Client: The target is a zinc-ribbon domain-containing protein from Sphingobium.

Target sequence: MARNEGNRIVPTSLFECLTWKQAVRVACQCGHFNHFDPAGLWWHFHRKGWSDEFRDAREHFYCRPCRIAGGVLVRPVSIEPCIHWPIVTLPVPGEREWKRAIARMRG

Starting minibinder: MAELLREVLNLVLPSFKKEAEELYEEIKKSIKSEKILVQYAINVYNIAKAFKARGLSDKEILNIFRQLQKEYESGGDRAAAEFWGFPQ

Structure prediction before any mutation:
């Protein structure tokens, strides 16, 4: 009964990945994957008005190789936090826009 | 490290070495980050392996990679390196 001794912060959203400085691993059943920097990915979702919860985020990705090969939008098989270094960095806003966005979320 | 992508393209497209070299040069002109090029190479290998296992020909796989590059050129570094799209 020592299950609470392994303290781990397990993000469940893109914003939590940003907060805990974890990459976002997105993988397709075809084998491609990326590790996204959470800041730019969150900003992209935020600007679109999309929920950033992992359970909702899957619908906002499609695998480009699979679409080209088969003509259908294949969703990722997994979206999860990852301690690995991020490889893909989407644009982030300037500091003023960033502060404004964070302030609006808090209040 | 830029050479990893070149090596992988030639490995997965053995029947189309000229086209693999041409594609490598186009990608290299478009993507300047070594980290992104390494990730690109890993994805190319994984995708090609999976698609060959599903029965796609080398030519079909070449055309998929060409279309991916075309989409990168219209959508910037982010689009090609991601291999992921975002619906509307």
């Amino acid at each position: 009964m020592a299950r609470n001794e392994g303290n781990r912060i397990v993000p469940t959203s893109l914003f939590e990945c940003l907060t805990w400085k974890q990459a976002v691993r997105v993988a397709c059943q075809c084998g491609h994957f990326n590790h996204f920097d959470p800041a730019g990915l969150w900003w992209h979702f935020h600007r679109k008005g999309w929920s950033d919860e992992f359970r909702d985020a899957r619908e906002h990705f499609y695998c480009r190789p699979c679409r080209i090969a088969g003509g259908v939008l294949v969703r990722p098989v997994s979206i999860e936090p990852c301690i690995h270094w991020p490889i893909v960095t989407l644009p982030v806003p300037g500091e003023r826009e960033w502060k404004r966005a964070i302030a609006r979320m808090r209040g | 490290m830029a050479e990893l992508l070149r090596e992988v393209l030639n490995l997965v497209l053995p029947s189309f070495k000229k086209e693999a070299e041409e594609l490598y040069e186009e990608i290299k002109k478009s993507i300047k980050s070594e980290k992104i090029l390494v990730q690109y190479a890993i994805n190319v290998y994984n995708i090609a392996k999976a698609f060959k296992a599903r029965g796609l020909s080398d030519k079909e796989i070449l055309n998929i990679f060409r279309q991916l590059q075309k989409e990168y050129e219209s959508g910037g570094d982010r689009a090609a390196a991601e291999f992921w799209g975002f619906p509307q």

Consultant: All structures and binding outcomes here come from computed predictions, not measurements.

Client: What do A50D, E71R and F83L do to the binder?

Consultant: Together they are predicted to be neutral, so the starting design remains the incumbent. Binder Arg71 trades salt bridges with target Arg64 and Arg67 for a nearby like charge, and binder Leu83 keeps target His32 but loses Pro65. The contacts don't explain why this is tolerated.

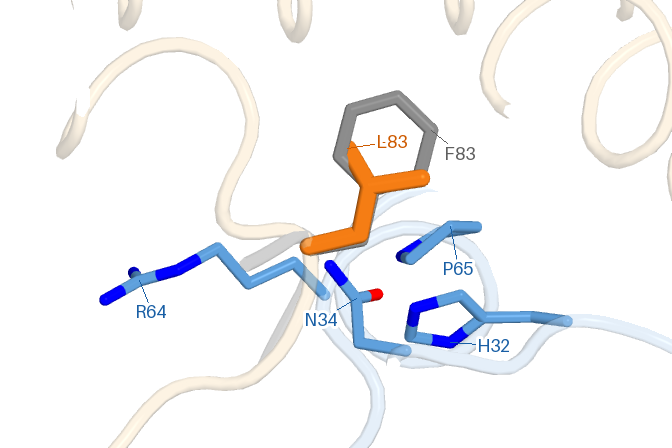
F83L beside target His32, Asn34, Arg64 and Pro65, with the old side chain gray, the new one orange and target residues blue. Here and below, any dashes link polar atoms that lie close in one sampled model; the text goes by what most predictions agree on, which may be fewer bonds.

Client: And Q39T with F51G?

Consultant: Predicted binding is sharply reduced. Binder Phe51, in helix 3, lies against target Pro65, Cys66 and Ala69, and glycine has no side chain to cover that patch. The shorter binder Thr39 keeps target Phe33 but loses Ile87. Either loss could contribute.

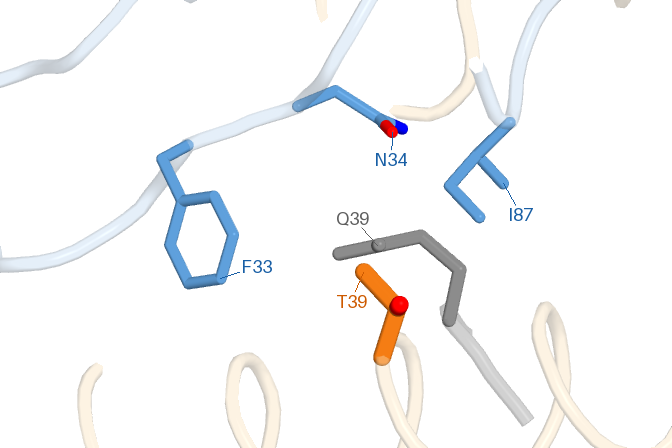
Q39T with target Phe33, Asn34 and Ile87.

Client: What about K35R and F86L?

Consultant: This mutant is predicted to be deleterious. Binder Arg35 gains contact with target Trp85. However, the binder's loop residue Phe86 sits among target Leu41, His44, Trp50, Phe61 and Leu90, and leucine leaves that largely hydrophobic pocket, probably costing nonpolar burial.

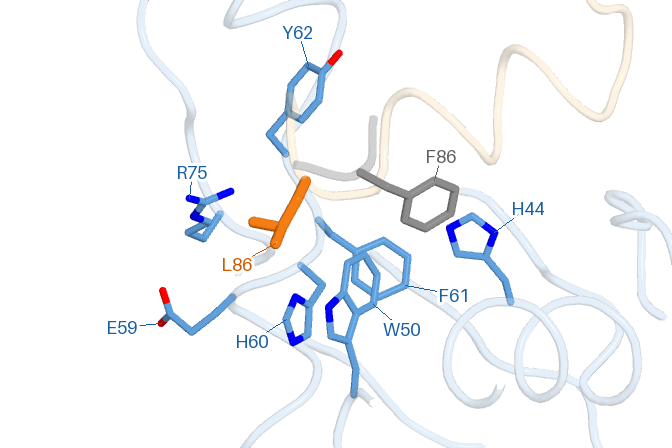
F86L with target His44, Trp50, His60, Phe61 and Tyr62.

Client: How do W84Q and F86W fare?

Consultant: They are predicted to destabilize the complex. Binder Trp84 nestles among target residues including Val26, Cys28, Phe36, Phe61 and Tyr62, and hydrogen-bonds to His32. The smaller, polar glutamine packs against only target Phe36. Binder Trp86 keeps most of its pocket, so position 84 is the likelier cause.

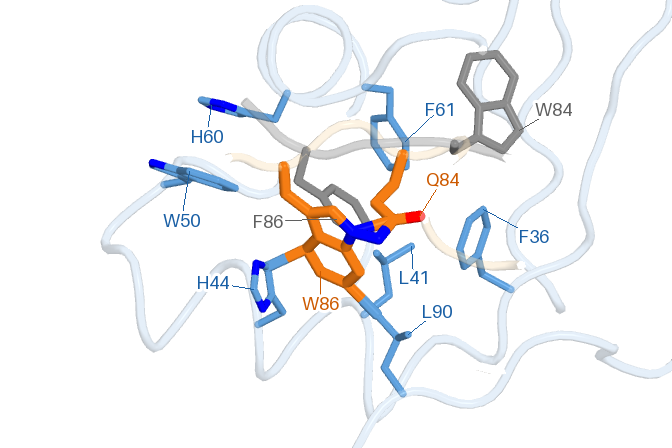
W84Q and F86W with target Phe36, Leu41, His44, Trp50 and Phe61.

Client: Suppose the replacements are I47Q and F51I.

Consultant: They are predicted to be strongly deleterious, though the pose is too uncertain to assign new contacts. In the incumbent, binder Ile47 and Phe51 both rest on target Pro65, which polar glutamine and the smaller isoleucine may cover poorly.

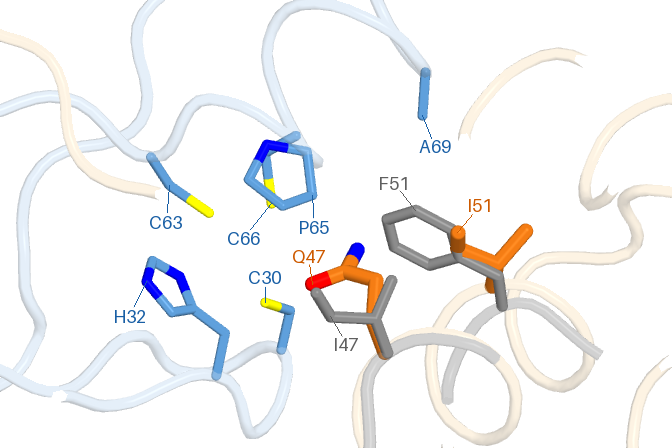
I47Q and F51I with target His32, Pro65, Cys66 and Ala69.

Client: What happens with F51L and F83M?

Consultant: Predicted binding is greatly reduced. Binder Leu51 only grazes target Ala69, while binder Met83 stops packing against target His32 and Pro65 and loses the backbone hydrogen bond to Arg64. Removing both rings plausibly leaves target Pro65 poorly covered.

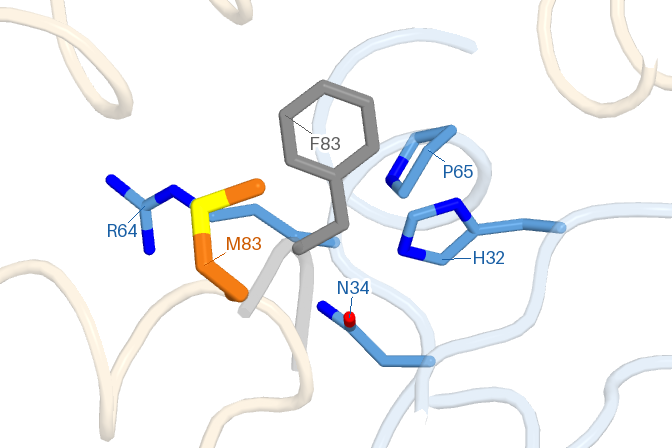
F83M with target His32, Asn34, Arg64 and Pro65.

Client: How about L68F, W84F and F86W?

Consultant: The trio is predicted to destabilize the complex severely. Binder Leu68, in helix 4, fits against target Arg64, Pro65 and Ile68, whereas the bulkier phenylalanine makes only glancing contact. Binder Phe84 retains much of its site but lacks the ring NH to hydrogen-bond with target His32. Binder Trp86 adds target Phe45, evidently without compensating.

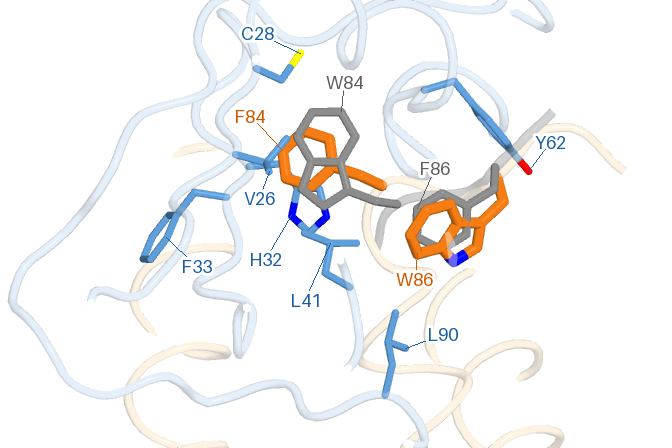
W84F and F86W with target Val26, Cys28, His32, Leu41 and Tyr62.

Client: And N46F, L56F and I64L?

Consultant: Predicted binding is much reduced. Binder Asn46 hydrogen-bonds to the backbone of target Gly31, which a phenylalanine side chain cannot do; it leans on target Phe33 instead. Binder Phe56 settles onto target Ala69, while binder Leu64 exchanges that residue for Pro65. The lost hydrogen bond is one possible cause.

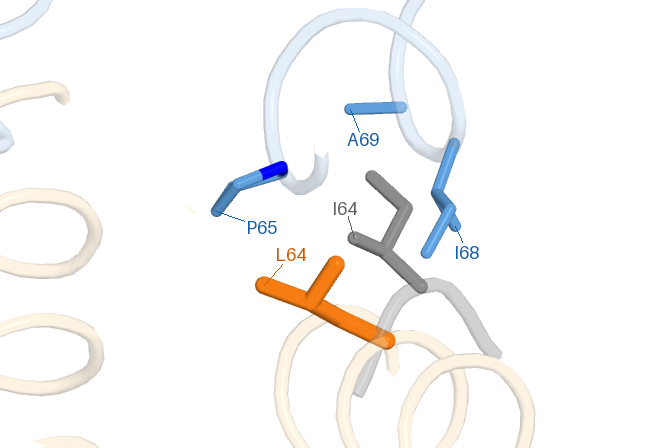
I64L with target Pro65, Ile68 and Ala69.

Client: What comes of A79S, F83Q and F86Y?

Consultant: They are predicted to be deleterious. Binder Ser79 gains hydrogen bonds to the backbone of target Thr89 and Leu90, but binder Gln83 gives up target His32 and Pro65. Binder Tyr86 only skims the pocket, perhaps because its hydroxyl is costly to bury.

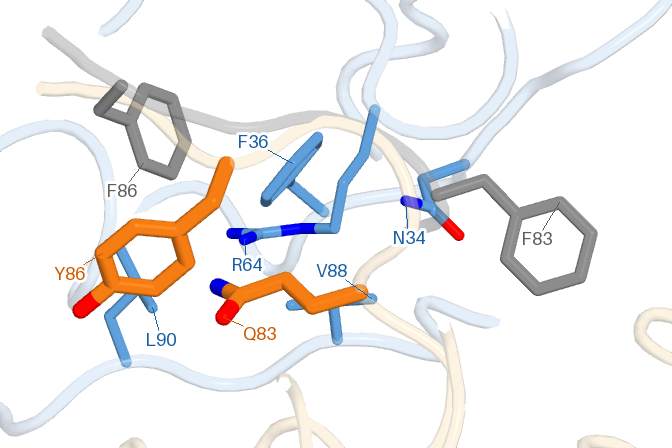
F86Y and F83Q with target Asn34, Phe36, Arg64, Val88 and Leu90, the old binder laid onto the new pose.

Client: What is the effect of Q39F, W84E and P87E?

Consultant: Predicted binding is reduced, and the pose shifts. Binder Phe39 adds target His35, but binder Glu87 loses the proline's contact with target His60. Binder Glu84 makes no lasting contact, consistent with a charge being unwelcome in tryptophan's largely nonpolar site.

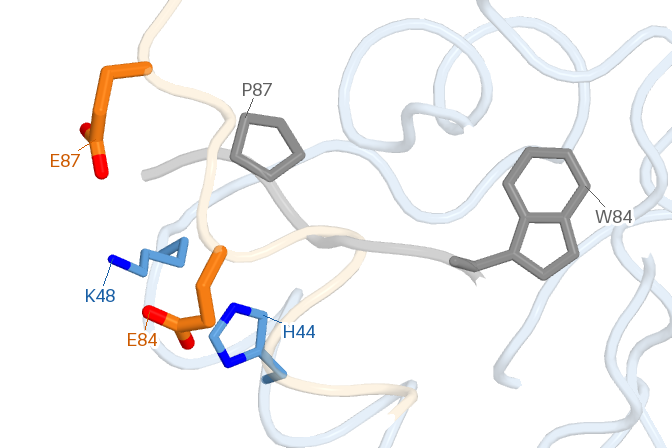
W84E and P87E with target His44 and Lys48, the old binder laid onto the new pose.

Client: What if F83V, W84Q and F86V are combined?

Consultant: That mutant is predicted to destabilize the complex. In a shifted pose, binder Val83 moves to target Phe36, His44 and Phe61, binder Gln84 hardly engages, and binder Val86 retains only target His44 and Trp50. These smaller side chains seem unable to hold the loop in place.

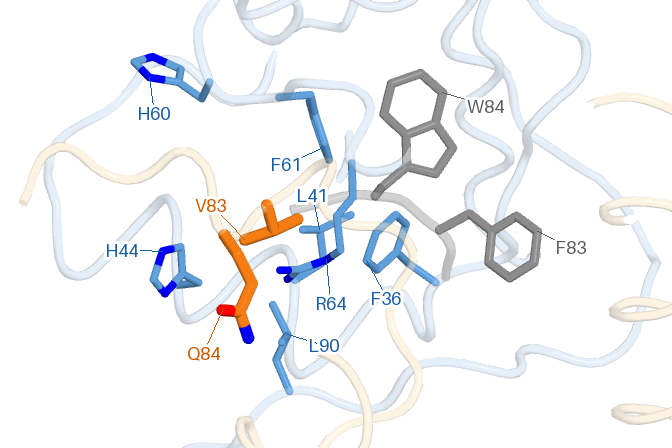
W84Q and F83V with target Phe36, His44, Phe61 and Arg64, the old binder laid onto the new pose.

Client: What about I47T and A79V?

Consultant: The pair is predicted to be beneficial and becomes the incumbent. Binder Thr47 keeps target Pro65 but releases His32, and binder Val79 has no persistent contact. Nearby, binder Ile64 reaches target Pro65 and binder Leu68 gains a backbone hydrogen bond to target Arg64. A smaller residue at 47 may let helix 4 settle, though neither replacement is tested alone.

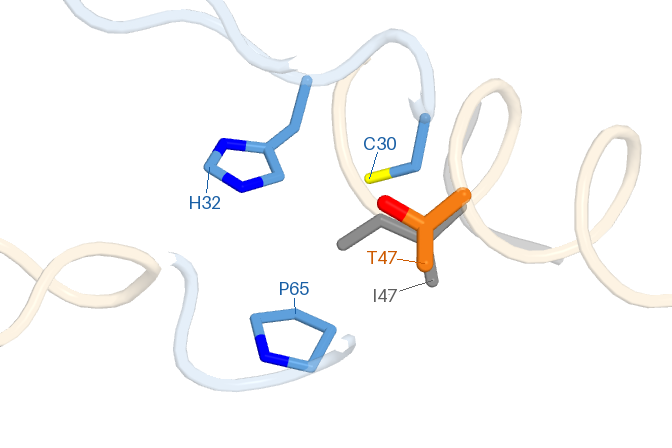
I47T with target Cys30, His32 and Pro65.

Client: On that background, what do Y72V and F83Y do?

Consultant: They are predicted to be highly deleterious. Binder Tyr83 preserves the phenylalanine's contacts, and binder Val72 loses only a faint touch on target Arg64. Binder Leu68 loses target Pro65 and its bond to Arg64, but the contacts don't clearly account for so large an effect.

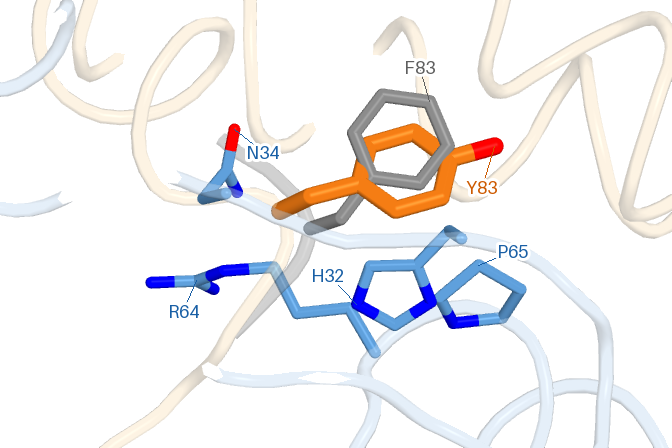
F83Y with target His32, Asn34, Arg64 and Pro65.

Client: And F51I, E82P and F86W?

Consultant: Predicted binding is reduced. Binder Pro82 keeps a backbone hydrogen bond to target Arg64, and binder Trp86 fills its pocket, adding target Phe45. Binder Ile51, however, abandons target Pro65, Cys66 and Ala69, again suggesting that this patch needs phenylalanine's reach.

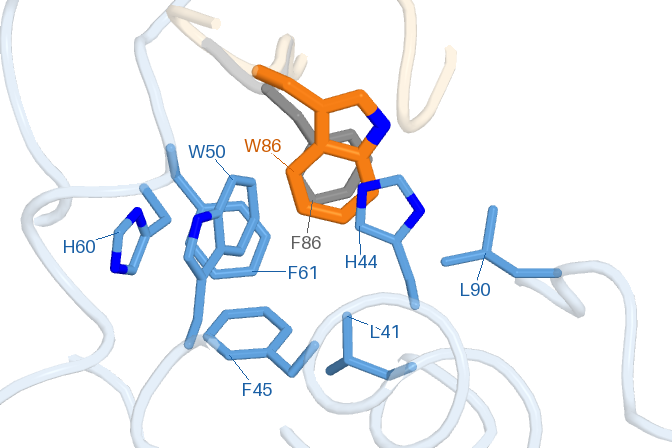
F86W with target Leu41, His44, Phe45, Trp50, Phe61 and Leu90.

Client: How do T47V, Y72F and F83W fare?

Consultant: Predicted binding is improved, making this mutant the incumbent. Binder Val47 swaps target Pro65 for His32, and binder Phe72 has no stable contact. Binder Trp83 keeps target His32, Pro65 and the backbone bond to Arg64, perhaps covering them better with its broader ring. Binder Lys35 also gains a hydrogen bond to the backbone of target Pro86. No single replacement can take the credit.

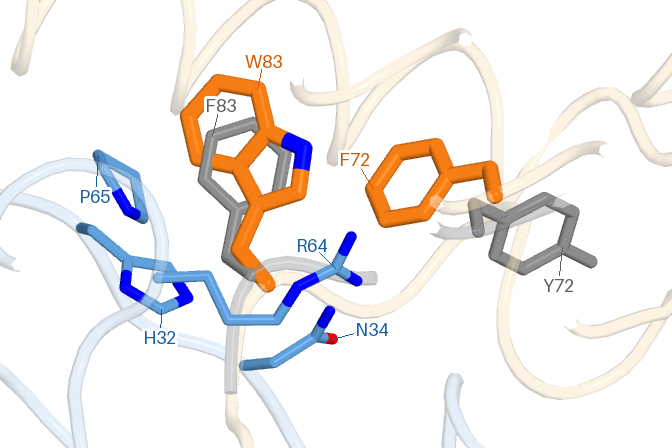
F83W and Y72F with target His32, Asn34, Arg64 and Pro65.

Client: What about N43S and G85P?

Consultant: These are predicted to destabilize the complex greatly. Binder Gly85 makes a backbone hydrogen bond with target Tyr62, which disappears with proline, a rigid residue lacking an amide hydrogen. Binder Ser43 bonds to target His32 but loses asparagine's bond to the backbone of target Phe33. Both losses may matter.

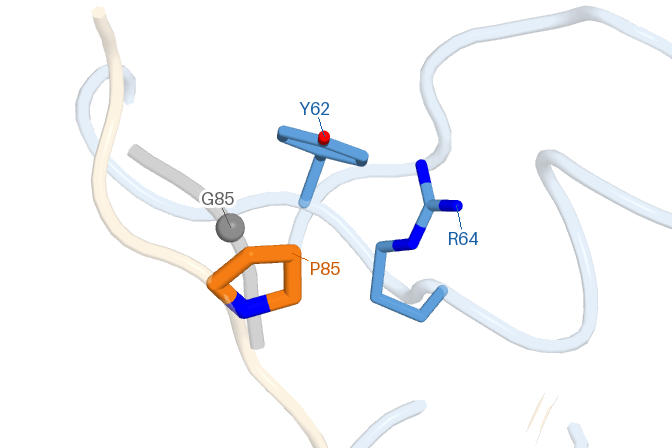
G85P with target Tyr62 and Arg64.

Client: Which design is best overall?

Consultant: The incumbent, carrying I47V, Y72F, A79V and F83W. Its predicted binding is greatly improved over the start, with a confidently modelled interface.

Its sequence: MAELLREVLNLVLPSFKKEAEELYEEIKKSIKSEKILVQYAINVYNVAKAFKARGLSDKEILNIFRQLQKEFESGGDRVAAEWWGFPQ

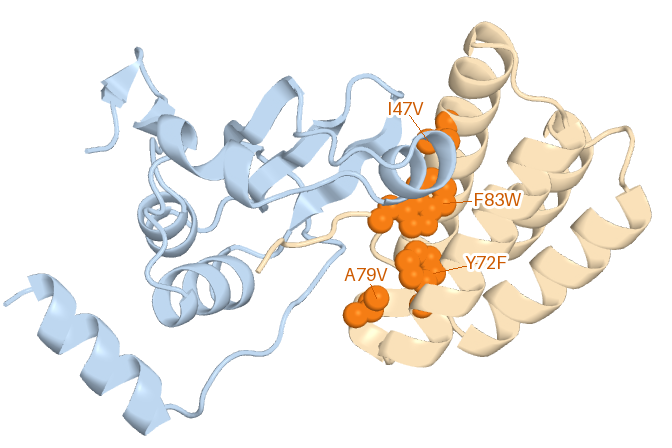
The whole final complex, with the target pale blue, the binder pale orange and side chains that differ from the start as orange spheres.

Client: So what does this target want from a binder?

Consultant: The predictions favor an aromatic loop supported by two helices, although every mutant combines replacements, so individual preferences are inferences. In the binder's loop, they favor Trp84 in the site around target Val26, His32 and Phe61, Phe86 in the pocket around target Leu41 and Trp50, and flexible Gly85 between them. Position 83 suits tryptophan or phenylalanine against target His32 and Pro65, with leucine tolerated in one combination.

On the helices, they favor binder Phe51, Ile64 and Leu68 over the target's patch from Pro65 to Ala69, with compact valine or threonine at 47. Binder Asn43 and Asn46 supply hydrogen bonds to the target's backbone.

They disfavor smaller side chains at binder positions 51, 84 and 86, polar or charged replacements at 84, and proline at 85. Aromatic character alone is no guarantee: every mutant with phenylalanine at 46 or 68, tyrosine at 83 or 86, or tryptophan at 86 has reduced predicted binding.